# A nanobody against a molybdopterin-binding oxidoreductase domain

The surface covered by this nanobody combined an exposed aromatic strand, a largely hydrophobic pocket and loops carrying both acidic and basic side chains. It belonged to an oxidoreductase molybdopterin-binding domain-containing protein from an unclassified Ammoniphilus. All structures and outcomes described here were computed, and none was measured experimentally.

Target sequence: MDWKLCITDPSQEKRIISLEDMERWKDASVPVEDVVPGKQAEAVYLKKIFEELNIPMKNFTQAKVEAEDGFSQQVDRENLETSFLVYKQKGELLTKGFPARLYVPSAPDCLNVKSVVLIELN

Starting nanobody: QVQLVESGGGLVQAGGSLRLSCAASGFTLSTYDAYWYRQAPGKEREWVAAISDTDGIPRYADSVKGRFTISRDNAKNTVYLQMNSLKPEDTAVYYCNVRTDGWDDDDLDYWGQGTQVTVSA

Modelled complex:
Amino acid sequence: MDWKLCITDPSQEKRIISLEDMERWKDASVPVEDVVPGKQAEAVYLKKIFEELNIPMKNFTQAKVEAEDGFSQQVDRENLETSFLVYKQKGELLTKGFPARLYVPSAPDCLNVKSVVLIELN
Amino acid sequence: QVQLVESGGGLVQAGGSLRLSCAASGFTLSTYDAYWYRQAPGKEREWVAAISDTDGIPRYADSVKGRFTISRDNAKNTVYLQMNSLKPEDTAVYYCNVRTDGWDDDDLDYWGQGTQVTVSA
């Protein structure tokens, strides 16, 4: 199965994020050690993705993050500022939670979404 | 032995109500996020409802909002799904699922066997 993530911007235009994009945008400063044992994970901030897609964060108020099985959760813009997606562990793509797992550090009561396939900005 | 057992399914007329139960044994249910899913014949399994172990705030798929209520009773180690205003399109096998937000051996994911709900016109 090919790695991809779909983002729908506020105008409902669909954008496709590839694994190559994630490899280009990954950021060692993401605090993966807080959520993944042993700092053997690779992650990308959501705000980095929005920047690369030229979607200013002021253009939306929230994101609906949806898993492959339809589970979804709304995340307010303020909580997206430090949110990130983990897409690799120990140098390999995820088996559980493929393609990516969402973390929202500023909202610790927020359910973490595994197998994120779609992010809808509103 | 870890087990989730759903019960409470059956045949009901449209507009009717059913209450599903998911009893956990072999572990403490309140330490997990709990979910209900359903699978209709010929369709993929789809998410219905969730309740967090942390805040107890329920979450629902759009197709069931206002009609279904997820809850838990920690003293009985049980999660419930109250289904009101049932429609024929709610006909499905309903599954209980619990999950952790861990990694590797701590990334736990348990499913029940399912209980059939049939809603007649």
């Amino acid at each position: 199965m090919d790695w991809k993530l779909c983002i729908t911007d506020p105008s409902q235009e669909k954008r496709i994020i590839s694994l190559e994009d994630m490899e280009r945008w990954k950021d060692a400063s993401v605090p993966v050690e807080d959520v993944v044992p042993g700092k053997q994970a690779e992650a990308v901030y959501l705000k980095k993705i929005f920047e690369e897609l030229n979607i200013p964060m002021k253009n939306f108020t929230q994101a609906k993050v949806e898993a492959e099985d339809g589970f979804s959760q709304q995340v307010d813009r303020e909580n997206l500022e430090t949110s990130f997606l983990v897409y690799k562990q120990k140098g390999e793509l995820l088996t559980k939670g493929f393609p990516a797992r969402l973390y929202v550090p500023s909202a610790p009561d927020c359910l973490n979404v595994k197998s994120v396939v779609l992010i809808e900005l509103n | 032995q870890v087990q989730l057992v759903e019960s409470g399914g059956g045949l009901v007329q449209a507009g009717g109500s059913l209450r599903l139960s998911c009893a956990a044994s072999g572990f403490t249910l309140s330490t997990y996020d709990a979910y209900w899913y359903r699978q209709a014949p010929g369709k993929e399994r789809e998410w219905v409802a969730a309740i967090s172990d942390t805040d107890g705030i329920p979450r629902y798929a759009d197709s069931v909002k206002g009609r279904f209520t997820i809850s838990r009773d920690n003293a009985k180690n049980t999660v419930y799904l109250q289904m009101n205003s049932l429609k024929p399109e709610d006909t499905a096998v309903y599954y209980c699922n619990v999950r952790t937000d861990g990694w590797d051996d701590d990334d736990l994911d348990y499913w029940g066997q399912g209980t059939q709900v049939t809603v007649s016109a």

Residues are numbered sequentially along each chain, without an antibody numbering scheme. Each mutant was compared with its parent, the best design up to that point.

At the start, the binder's framework, CDR1 and CDR2 covered the target's Asp69, Gly70 and Phe71, while CDR1 and CDR2 also met its Asp109–Leu111 loop. CDR3 placed Trp103 in the pocket and set acidic side chains against the target's Lys90, Arg101 and Lys114.

## The Phe71 strand and the edges of the site

The first mutant, Y35H in CDR1 with D104S in CDR3, was a far poorer predicted binder. Tyr35 had rested on the target's Phe71, and Asp104 had made a hydrogen bond to its Gln89 and a salt bridge to its Lys90. The mutant could not be placed on the target with confidence. A smaller, more polar ring and a lost charge were both plausible causes.

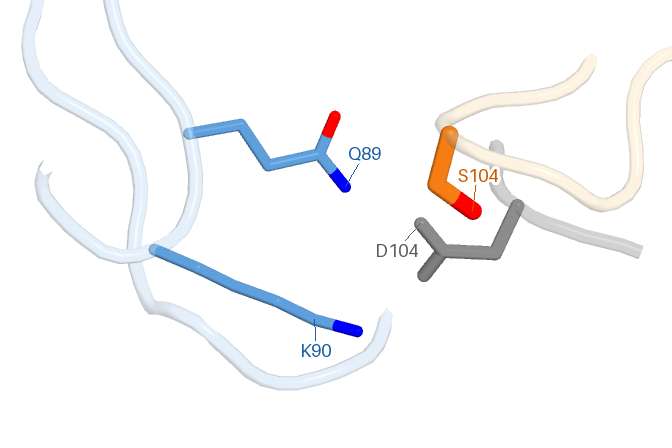
D104S beside the target's Gln89 and Lys90, with the old side chain gray, the new one orange and target residues blue. Only one of the repeated predictions is pictured each time, with dashes for its possible hydrogen bonds; some don't hold up in repeat predictions, and the text doesn't count them.

Y35F in CDR1 with T54S in CDR2 was more likely to bind, by the model, and became the parent. Phe35 lay against the target's Phe71 as tyrosine had, but without a hydroxyl, which may have suited that nonpolar neighbor. Thr54 had packed against the target's Asp109, whereas Ser54 only grazed it and Pro108. The binder's Arg59 also gained a hydrogen bond to the Asp109 backbone. Neither substitution could take the credit alone.

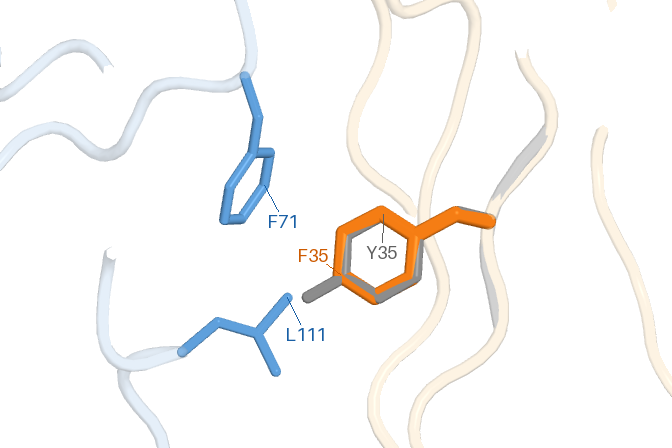
Y35F with the target's Phe71 and Leu111.

## CDR1, CDR2 and the Asp109 loop

Pairing L29I in CDR1 with D53W in CDR2 gave a much poorer predicted binder. Neither position held a steady contact with the target before or after, so the contacts offered no explanation.

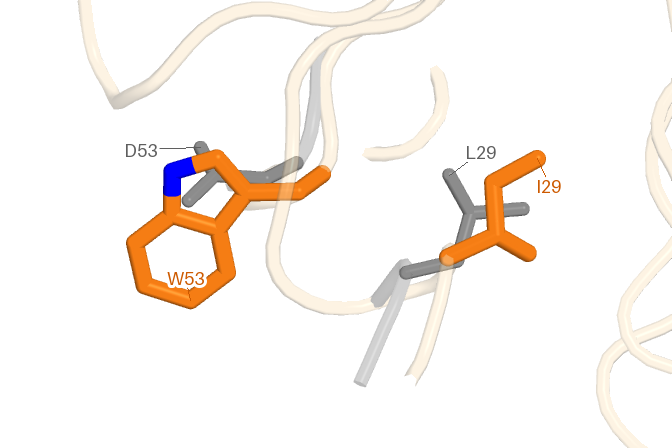
D53W and L29I, with no target residue near enough to draw.

With D55R in CDR2 and T100E in CDR3, the nanobody was far less likely to bind, by the model. Asp55 had sat against the like charge of the target's Asp109. Arg55 still packed there and hydrogen-bonded to the Pro108 backbone, but formed no salt bridge. Glu100 kept threonine's backbone bond to the target's Lys114.

Elsewhere, the binder's Asp101 gained a salt bridge to Lys114, and its Asp104 a backbone bond to Lys96. However, its Asp33 and Arg59 came off the target's Leu111, and its Trp103 lost a bond to the Val35 backbone. Those losses may have outweighed the new polar contacts.

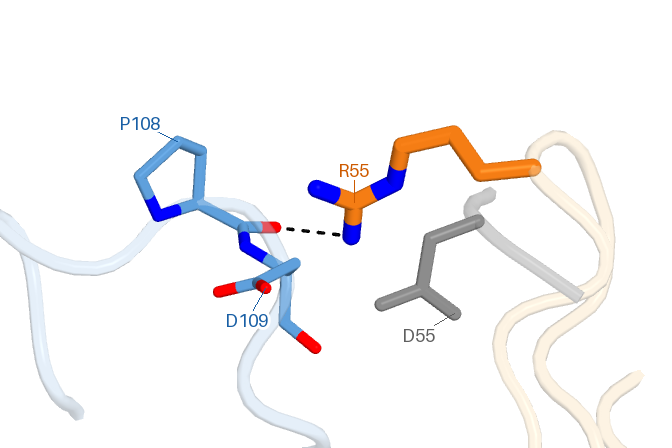
D55R with the target's Pro108 and Asp109.

I57E in CDR2 with D107N in CDR3 also made a far poorer predicted binder. Position 57 had no lasting contact in either form. Asp107 had formed salt bridges with the target's Arg101 and Lys114, and had met Lys96 through packing and a backbone bond. Asn107 kept none of this. The binder's Arg59, Asp101 and Gly102 lost hydrogen bonds too, though Trp103 gained one to the target's Gln89. Removing the charge may have loosened CDR3.

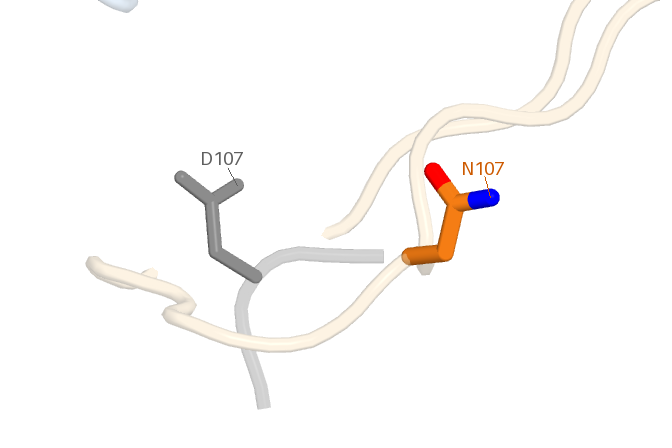
D107N, with the old binder overlaid on the new pose and no target residue near enough to draw.

The CDR1 pair L29I and F35Y left the design much less likely to bind, by the model. Residue 29 stayed clear of the target, and Tyr35 packed on its Phe71 just as phenylalanine had. The contacts did not account for the drop. It fitted a preference for Phe35, but Ile29 could equally have been responsible.

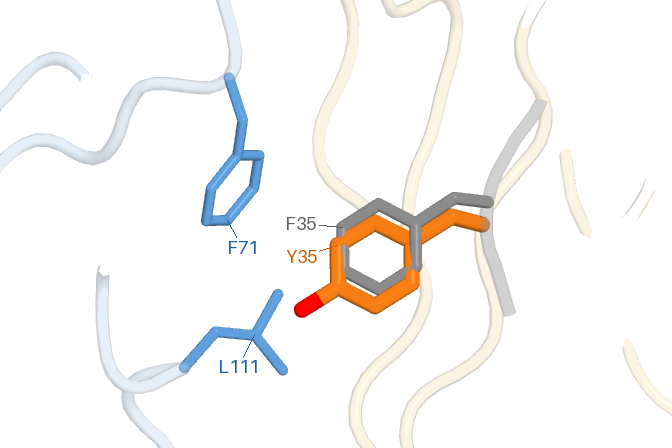
F35Y with the target's Phe71 and Leu111.

D55G and I57E, both in CDR2, produced a better predicted binder and were carried forward. Gly55 gave up contact with the target's Asp109, ending the close approach of two negative charges, while Glu57, like isoleucine, made no steady contact. The gain came even though the binder's Trp47 lost its backbone bond to the target's Asp69, and Arg59 lost its hold on Asp109 and Leu111. Relief of repulsion was a reasonable inference, though the earlier Arg55 mutant showed that removing this acid did not guarantee a gain.

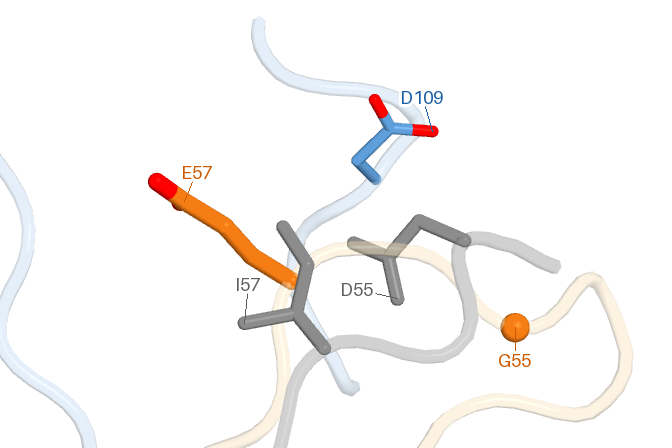
D55G and I57E with the target's Asp109.

## The basic patch under CDR3 and the neighboring loops

T100N with D107N, both in CDR3, was about as likely to bind as the parent, by the model, and was not kept. Asn100 preserved the backbone bond to the target's Lys114, which needs no particular side chain. Asn107 lost both salt bridges but stayed on the target's Lys96 and hydrogen-bonded to Lys114. The binder's Asp101 traded packing on the target's Asn112 for a bond to its Tyr103. A neutral residue at 107 was thus tolerated here, perhaps because it remained engaged.

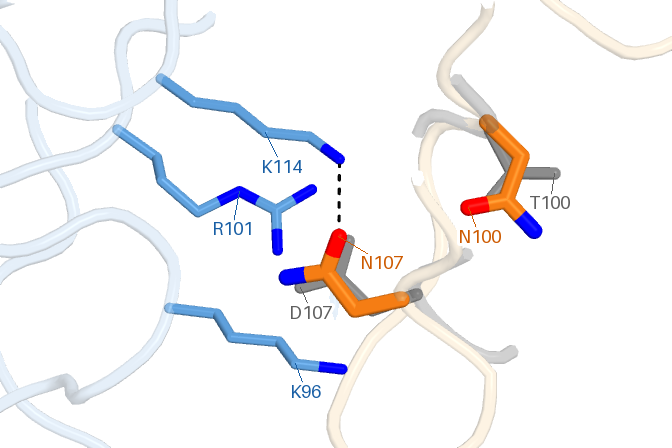
D107N and T100N with the target's Lys96, Arg101 and Lys114.

Reverting two CDR2 positions, S54T and E57I, gave an equally good predicted binder, and the parent was retained. Serine and threonine both just brushed the target's Asp109, and residue 57 remained out of steady contact. By inference, Phe35 and Gly55 had contributed more to the earlier gains than their partner substitutions.

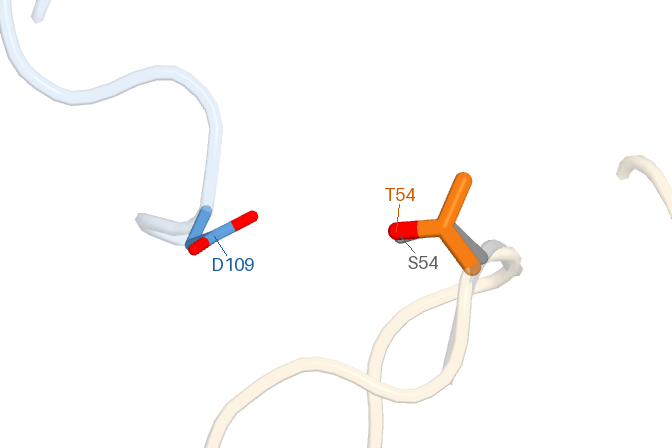
S54T with the target's Asp109.

Combining L29I with D107N yielded a far poorer predicted binder. Residue 29 again stayed off the target, but this time Asn107 lost its hold on the target's Lys96, Arg101 and Lys114. The binder's Asp101 also let go of the target's Arg101 and Asn112. As with the first Asn107 mutant, the disruption reached further along CDR3.

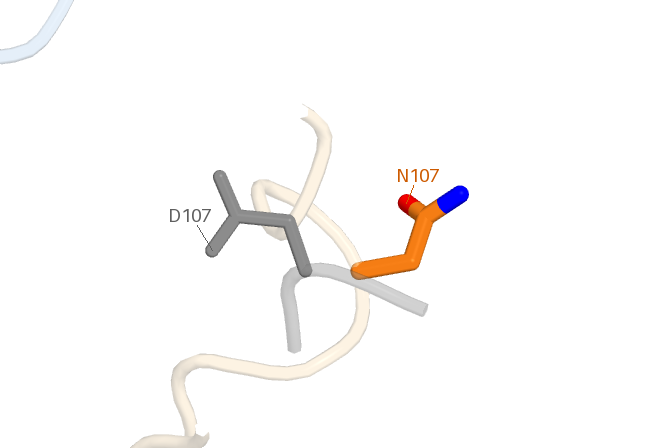
D107N, shown with the old binder superposed on the new pose and no target residue within drawing range.

L29I with D53W, now on the parent carrying Gly55 and Glu57, was neither more nor less likely to bind, by the model, and was set aside. Both positions remained without steady contacts, although the binder's Ser54 gained a hydrogen bond to the target's Asp109. The same pair had been very costly before, so its effect seemed to depend on the rest of CDR2.

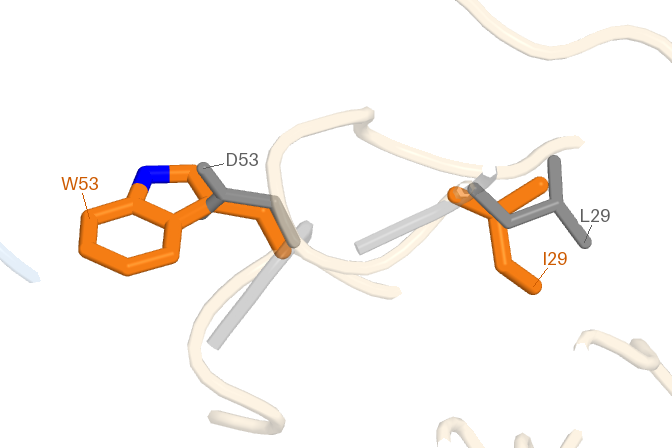
D53W and L29I, with no target residue within drawing range.

The CDR3 mutant D104N with D107N was much less likely to bind, by the model. Asn104 lost aspartate's links to the target's Gln89 and Lys90. Asn107 stayed on Lys96 but no longer engaged Arg101 or Lys114, and the binder's Asp101 stopped packing on the target's Asn112. Amides resemble these acids in shape, so the result pointed to the loss of two charges facing a basic surface.

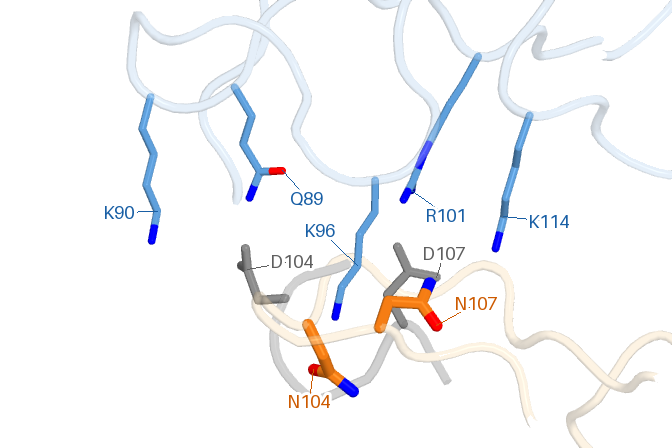
D107N and D104N with the target's Gln89, Lys90, Lys96, Arg101 and Lys114.

F35S with D107V was a far poorer predicted binder as well, and no reliable pose emerged. Serine removed the ring that had covered the target's Phe71, and valine could not replace aspartate's salt bridges to its Arg101 and Lys114. Either loss might have been enough.

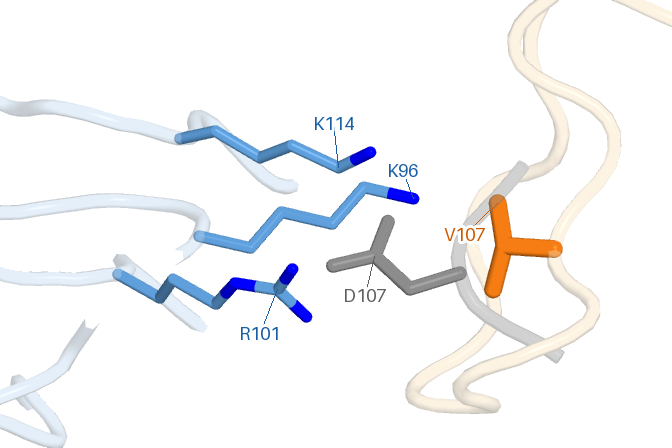
D107V with the target's Lys96, Arg101 and Lys114.

## The Leu111 loop and Asp69

D53W with P58T, both in CDR2, was more likely to bind, by the model, and became the parent. Neither old residue had a steady contact. Trp53 only skimmed the target's Asp109, and Thr58 stayed clear. The gains appeared in their neighbors: Ser54 hydrogen-bonded to Asp109, and Glu57 to the target's Gln73 and Leu111 backbone. Replacing the rigid proline may have let CDR2 settle differently, though its effect was not isolated. Meanwhile, the binder's Asp104 lost its salt bridge to the target's Lys90.

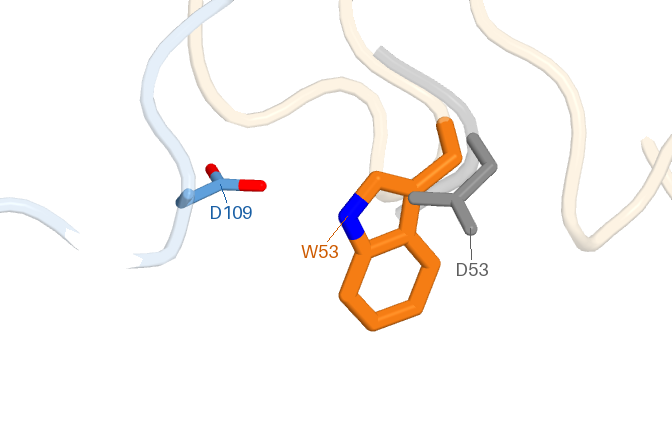
D53W with the target's Asp109.

D33Y in CDR1 with R99E in CDR3 resulted in a much poorer predicted binder. Tyr33 packed on the target's Leu111, as aspartate had. Glu99 abandoned arginine's salt bridge with the target's Asp69 and instead packed and paired with its Lys114. The binder's Asp101, Asp104 and Asp107 lost contacts with the target's Asn112, Gln89 and Lys96, respectively. The charge reversal may have pulled CDR3 out of place, but the bulkier Tyr33 could also have contributed.

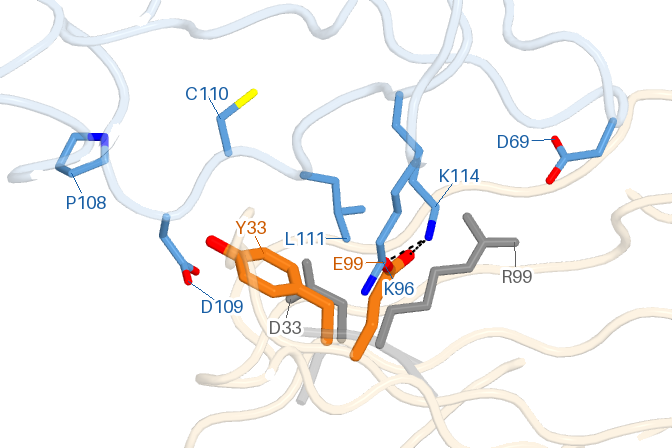
D33Y and R99E with the target's Asp69, Lys96, Pro108, Asp109, Cys110, Leu111 and Lys114.

## The interface as a whole

The best design carried Y35F, D53W, T54S, D55G, I57E and P58T. It was a far better predicted binder than the starting nanobody, with a confidently modelled interface.

Final nanobody: QVQLVESGGGLVQAGGSLRLSCAASGFTLSTYDAFWYRQAPGKEREWVAAISWSGGETRYADSVKGRFTISRDNAKNTVYLQMNSLKPEDTAVYYCNVRTDGWDDDDLDYWGQGTQVTVSA

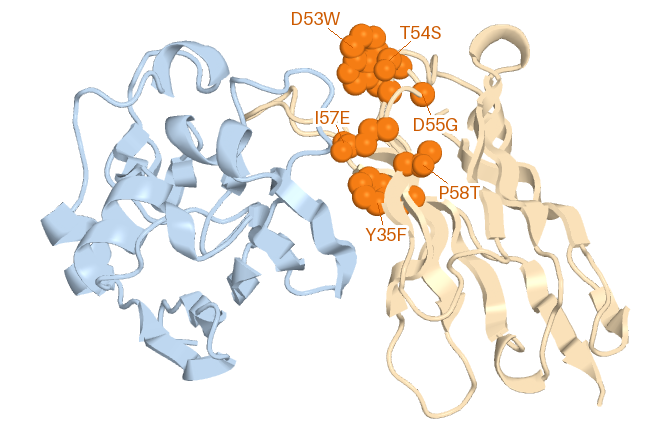
The final complex, with the target pale blue, the binder pale orange and side chains that differ from the start as orange spheres.

The predictions favored nonpolar cover for the target's Phe71, supplied by the binder's Phe35, Trp47 and Ala50. The binder's Tyr37 and positively charged Arg99 held the target's Asp69. Its Trp103 filled the pocket formed by the target's Val36, Pro37, Val86, Gln89, Leu94, Arg101 and Tyr103, though no substitution tested that tryptophan.

Against the target's Arg101 and Lys114, the predictions favored keeping acidic Asp107 alongside the untested Asp101, with Asp104 reaching the target's Gln89. In CDR2, they favored glycine at 55 and polar partners for the target's Asp109 and Gln73, provided by Ser54, Glu57 and Arg59.

Because the substitutions came in pairs, the warnings remain inferences. The predictions argued against an acid at 55 beside the target's Asp109, a small or polar residue at 35, a reversed charge at 99, and stripping negative charge from the CDR3 residues that faced the basic patch.